The target was ribonuclease 3 from Cyanophyceae.

Target sequence: MKSEHITFIEEKLGYTFLDKNLLVRALTRKAFAQEQQQGRNCEDQEVYRILGDAILKAILTELLIERGYSSRESITNKKSEIERRESLGNLFRDLDIASFIRLGRGEQKQNIVQQSSVLGETFEALIAAIYLDTKSYEVTKNLISKLFSSLLS

Starting minibinder sequence: QRFVDPNYKFTGEQKRGVRRIARYVRDHRATAQQLEILIFMYYHMQKDGYSDDKIMLIFDLFLDGN

Computed backbone of the complex, before any changes:
Amino acid sequence: MKSEHITFIEEKLGYTFLDKNLLVRALTRKAFAQEQQQGRNCEDQEVYRILGDAILKAILTELLIERGYSSRESITNKKSEIERRESLGNLFRDLDIASFIRLGRGEQKQNIVQQSSVLGETFEALIAAIYLDTKSYEVTKNLISKLFSSLLS
Amino acid sequence: QRFVDPNYKFTGEQKRGVRRIARYVRDHRATAQQLEILIFMYYHMQKDGYSDDKIMLIFDLFLDGN
Repeated sequence: MKSEHITFIEEKLGYTFLDKNLLVRALTRKAFAQEQQQGRNCEDQEVYRILGDAILKAILTELLIERGYSSRESITNKKSEIERRESLGNLFRDLDIASFIRLGRGEQKQNIVQQSSVLGETFEALIAAIYLDTKSYEVTKNLISKLFSSLLS
Repeated sequence: QRFVDPNYKFTGEQKRGVRRIARYVRDHRATAQQLEILIFMYYHMQKDGYSDDKIMLIFDLFLDGN
């Protein structure tokens, strides 16, 4: 990935990676990685999606408590609303970085980058990459608070 | 895949916290992967100055939402 593209993505996220490879991995679909030659060691976003999903759930729970949500039901309902793939996908679209997702050949033909699920999964992977790069839950929380601010009011 | 370094040596305090998480995950029938991820987050949250009680509150509300 070109350095000027990395800089643009970092500006949109409000985060500058120490290890740029984490950012590139978060943007790499499994299908793209599988199409690379075996010896090239191309890692995909799949593990990051799993980690990012858990990190996002924990962070949203804490942010909702801070904003005055006081019952299990209200926190659970609002968190689920924010985490819906359409919600995550729309928030991701506002970043205007979807063109940098590394898609498999079949995925490019099907234009899957328009699917909220693909964008939401990639957003979760980016959250994991940030977390792994900074090694801080609190730094990640502060970034998520800014990126998700329109949904947390 | 592993989120926690198997060679990392937890402190006595961290071991107590990890045991508390393990009991909680067992009681909620969470997967081994979920347990590993929660321990991974616990480590970073504790280093960031979060109290064990606050961490467990967040995790309790998090697991109920799954």

All structures and binding effects described here were computed by a predictive model, not measured at the bench.

The first variant, K54A, shortened a lysine in the binder's third helix that formed a salt bridge with target Glu62. Predicted binding was reduced, and the starting design remained the baseline. Ala54 had no lasting contact with the target, and binder Met41 lost touch with target Ala58. Alanine was probably too short to reach Glu62.

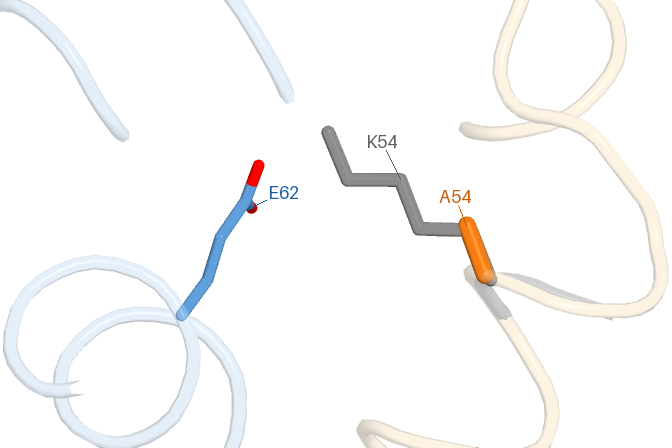
K54A beside target Glu62, with the old side chain in gray, the new one in orange and the target in blue. Each close-up shows one of several predicted models, with close polar atoms joined by dashes; the description keeps to bonds found in a majority of the models.

D64S replaced an aspartate in the binder's C-terminal loop that lay against target Arg72 and paired with its charge. The swap was predicted to be harmless, but offered no gain and was not kept. Ser64 hydrogen-bonded to the same arginine, which may have compensated for the salt bridge.

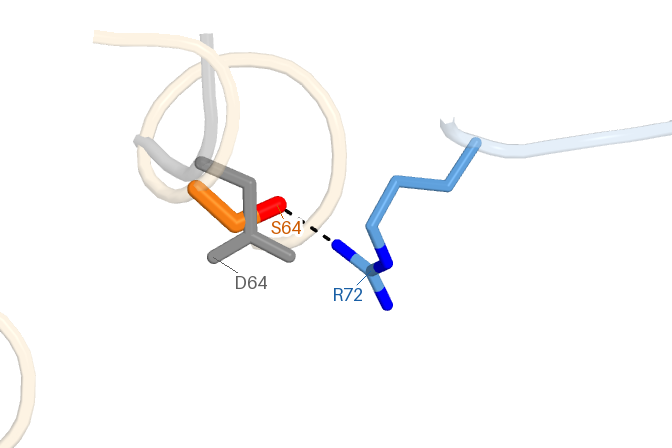
D64S with target Arg72.

At the binder's other end, Q1Y put an aromatic ring in place of a glutamine that rested on target Val47. The modelled interaction held steady, and the baseline kept Gln1. Tyrosine also leaned on Val47, apparently gaining little from its larger surface.

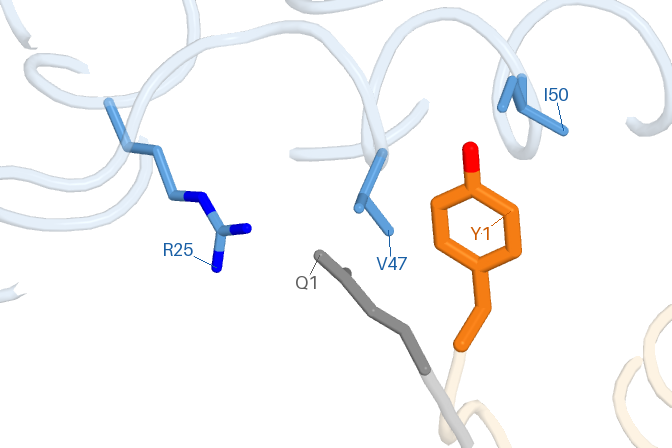
Q1Y near target Arg25, Val47 and Ile50.

In the binder's second helix, M41Y altered a methionine nestled against target Ala54, Ile55 and Ala58. The modelled interaction became much weaker, and the swap was dropped. The binder could no longer be placed reliably, so no new contacts could be assigned. A rigid ring with a polar tip plausibly fitted this nonpolar patch less well than flexible methionine.

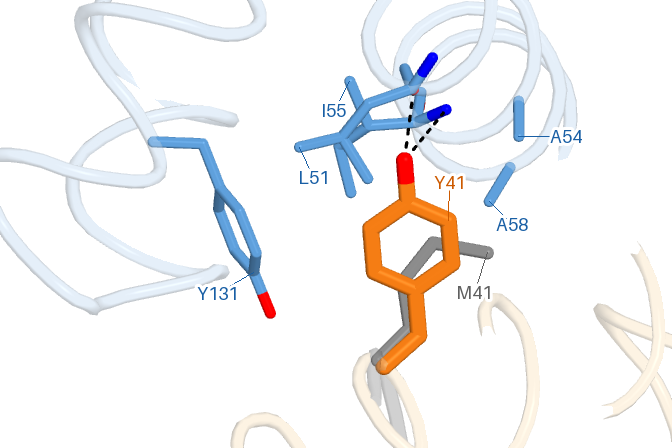
M41Y among target Leu51, Ala54, Ile55, Ala58 and Tyr131.

D64W exchanged the binder's Asp64, a salt-bridge partner of target Arg72, for tryptophan. Predicted binding was essentially unchanged, and the baseline stood. The indole lay against Arg72, a common pairing for aromatic rings. Together with the serine variant, this suggested that position 64 needed neither a charge nor a particular size.

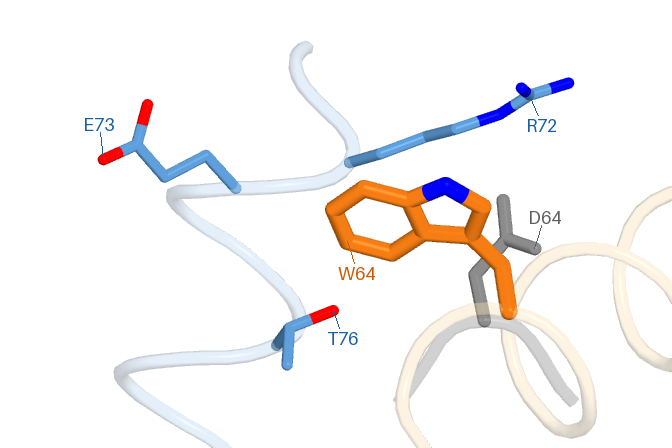
D64W with target Arg72, Glu73 and Thr76.

With K54Y, the binder lysine paired with target Glu62 became a tyrosine. This was predicted to be harmless, though it was not adopted. Tyr54 stayed in contact with Glu62 without a salt bridge. Set beside the alanine result, this implied that reaching the target mattered more here than carrying a positive charge.

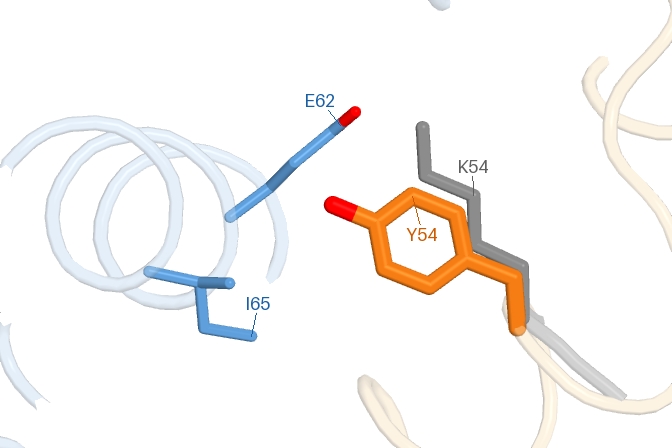
K54Y beside target Glu62 and Ile65.

D48N turned a carboxylate in the binder's second helix into an amide. Asp48 had hydrogen-bonded to target Ser136 and the backbone of Tyr137 and Glu138, while sitting close to the negative side chain of Glu138. Predicted binding was sharply reduced, so aspartate stayed. No trustworthy arrangement of the complex emerged. A carboxylate accepts hydrogen bonds through both oxygens, and giving up one of them probably cost more at this target site than easing the repulsion returned.

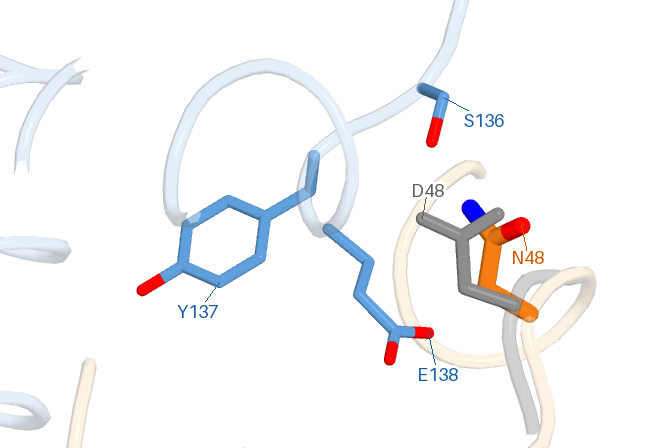
D48N laid onto the earlier design's pose, with target Ser136, Tyr137 and Glu138.

L61I moved the branch point of a leucine in the binder's third helix that touched target Thr61, Ile65 and Arg72. The modelled interaction was about as strong as before, and leucine was retained. Ile61 traded target Ile65 for Ile75, while binder Asp64 lost its salt bridge to Arg72. This surface seemed to accept either aliphatic shape.

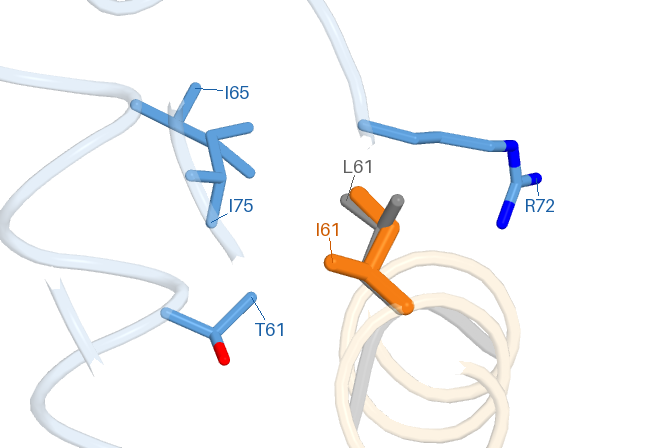
L61I among target Thr61, Ile65, Arg72 and Ile75.

Y50F removed the hydroxyl from a binder loop tyrosine that hydrogen-bonded to target Glu62 and lay against both Glu62 and Tyr137. The swap was predicted to be very harmful and was discarded. The variant's position on the target was uncertain. Because phenylalanine preserves the ring, the missing hydrogen bond was the likeliest cause.

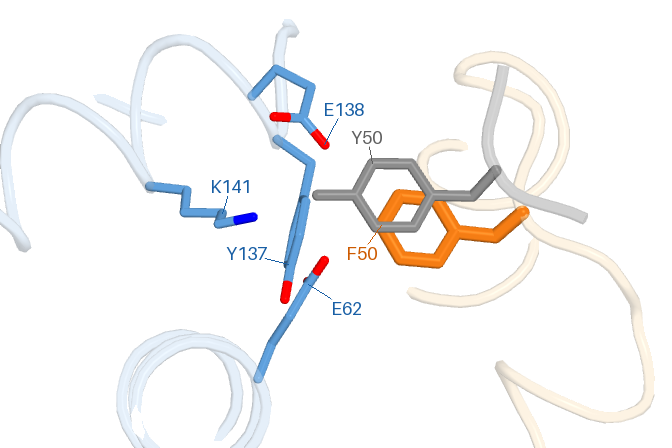
Y50F with target Glu62, Tyr137, Glu138 and Lys141.

F62A cut back a phenylalanine in the binder's third helix that contacted target Ala54 and Lys57. Predicted binding improved, and this variant became the baseline. Ala62 still touched Lys57, and its backbone now hydrogen-bonded to target Lys79; binder Asp64 also gained a hydrogen bond to target Thr76. Removing the bulky ring may have let the end of the helix settle closer to these polar partners.

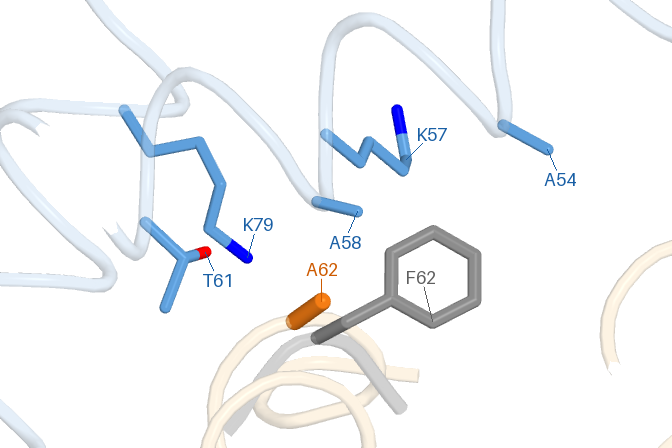
F62A near target Ala54, Lys57, Ala58, Thr61 and Lys79.

On that background, M45F introduced a ring where a methionine of the binder's second helix met target Tyr137. The modelled interaction weakened greatly, and Met45 was kept. With no dependable model of the complex, the cause remained uncertain, but the space beside Tyr137 may have been too tight for phenylalanine.

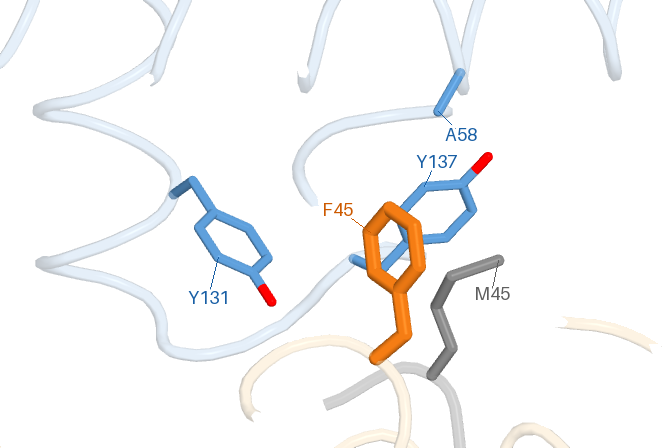
M45F with target Ala58, Tyr131 and Tyr137.

D48L placed a nonpolar side chain where binder Asp48 hydrogen-bonded to target Ser136 and the neighboring backbone. Predicted binding was reduced by a wide margin, and the swap was rejected. Leu48 found no stable partner. Binder Ala62 gained a contact with target Ala58, but binder Gln1 and Phe40 parted from target Val47 and Leu51, respectively. Leucine's side chain cannot hydrogen-bond, and losing that anchor probably shifted the whole binder.

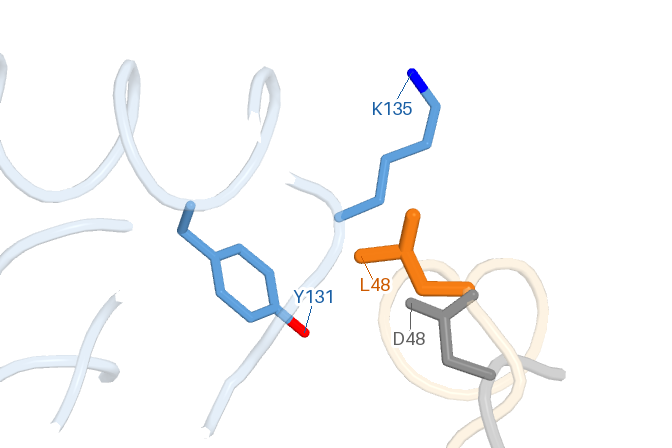
D48L with the old binder laid onto the new pose, near target Tyr131 and Lys135.

E36D shortened a glutamate in the binder's second helix that had no persistent contact with the target. The swap was predicted to be helpful and joined F62A in the baseline. Asp36 had no such contact either, so the interface offered no explanation for the gain.

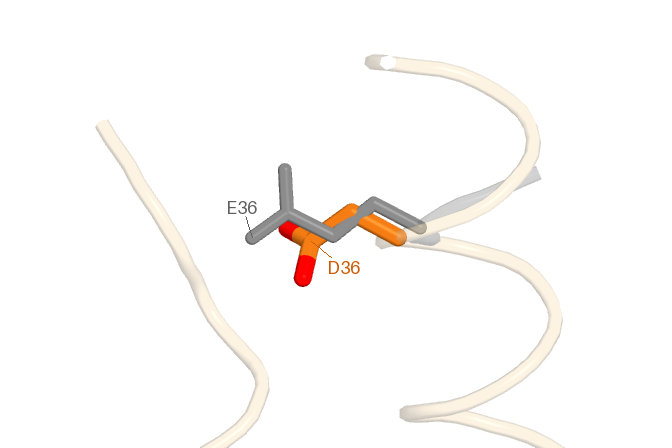
E36D, with no target residue close enough to be drawn.

Y24I replaced a tyrosine in the binder's first helix, another residue without a regular partner on the target. The modelled interaction got stronger, and the swap was carried forward. Ile24 did not engage the target itself, but binder Ile37 picked up target Ala54, and binder Met41 exchanged Ala54 for target Tyr137. Repacking within the binder may have adjusted how its second helix met the surface.

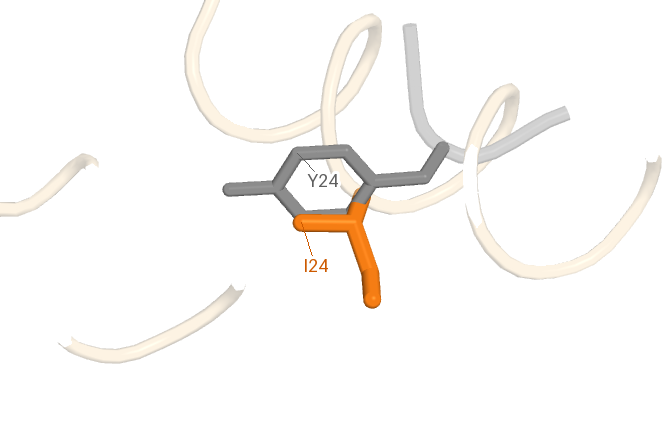
Y24I, with no target residue near enough to show.

M41V put a smaller, branched residue in place of binder Met41, which now touched target Ile55 and Tyr137. Predicted binding stayed about the same, and the baseline kept methionine. Val41 held only the Tyr137 contact. Given the earlier tyrosine variant, this site appeared to tolerate a smaller nonpolar group more readily than a bulky ring.

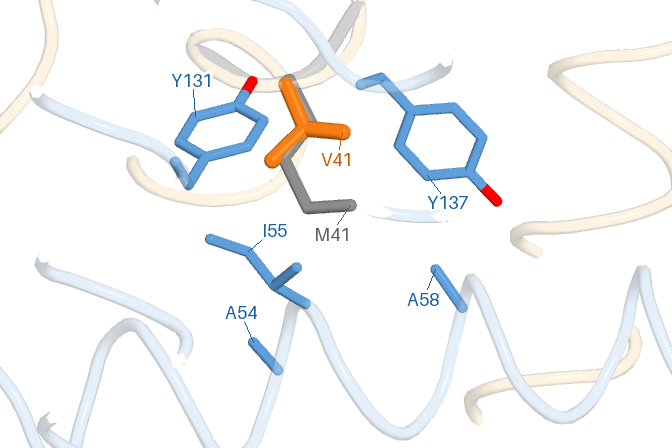
M41V among target Ala54, Ile55, Ala58, Tyr131 and Tyr137.

D48E added a methylene to the binder aspartate that bonded to target Ser136 and the backbone of Tyr137 and Glu138. The swap was predicted to be harmless, and the baseline was left as it was. Glu48 preserved those hydrogen bonds and also pressed against Tyr137, while binder Tyr50 gained a contact with target Glu138. Compared with asparagine and leucine, glutamate pointed to the carboxylate as the important feature, with some latitude in length.

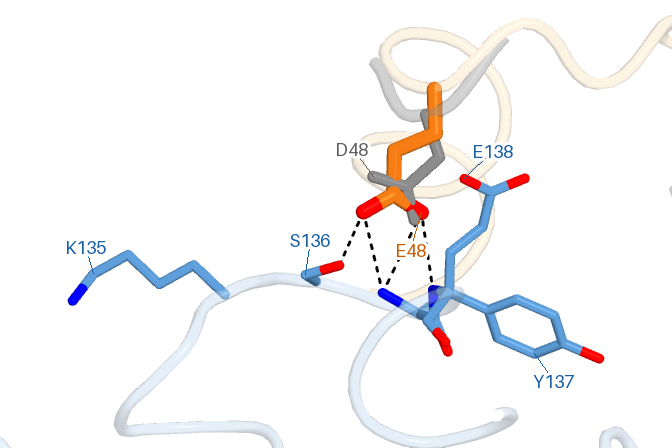
D48E beside target Lys135, Ser136, Tyr137 and Glu138.

The best design overall carried Y24I/E36D/F62A. Its predicted binding was greatly improved over the start, and its interface was modelled with confidence.

Final sequence: QRFVDPNYKFTGEQKRGVRRIARIVRDHRATAQQLDILIFMYYHMQKDGYSDDKIMLIFDLALDGN

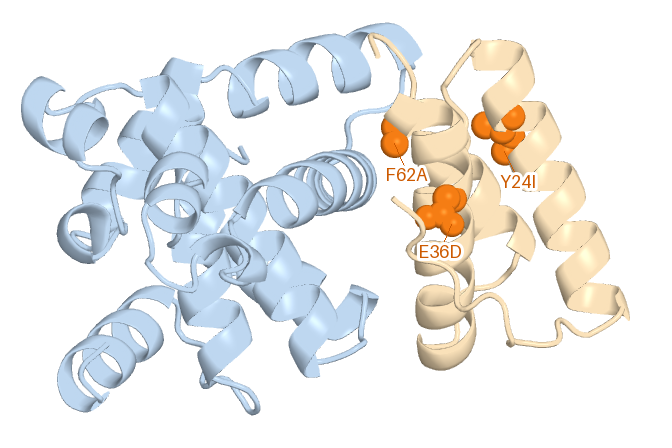
The final complex, with the target in pale blue, the binder in pale orange and the Y24I/E36D/F62A side chains as orange spheres.

For this target, the predictions favored a binder with two polar anchors: a carboxylate at position 48, from Asp or Glu, facing target Ser136 and the adjacent backbone, and Tyr50 with its hydroxyl on target Glu62. Alongside them, they favored nonaromatic, nonpolar side chains, with Met or Val at binder position 41 and Met at 45, near target Tyr137. Binder Phe3, Ile37, Phe40 and Ile58 supplied further packing, and His44 hydrogen-bonded to target Tyr131, although none of these was varied.

Binder position 54 called for enough length to reach target Glu62, whereas position 62 did better with alanine, whose backbone met target Lys79. Binder positions 1, 61 and 64 tolerated the alternatives tried, and Ile24 and Asp36 were preferred despite lacking direct contacts. The predictions argued against removing the binder's carboxylate at 48 or hydroxyl at 50, trimming 54 to alanine, and placing aromatic rings at 41, 45 or 62.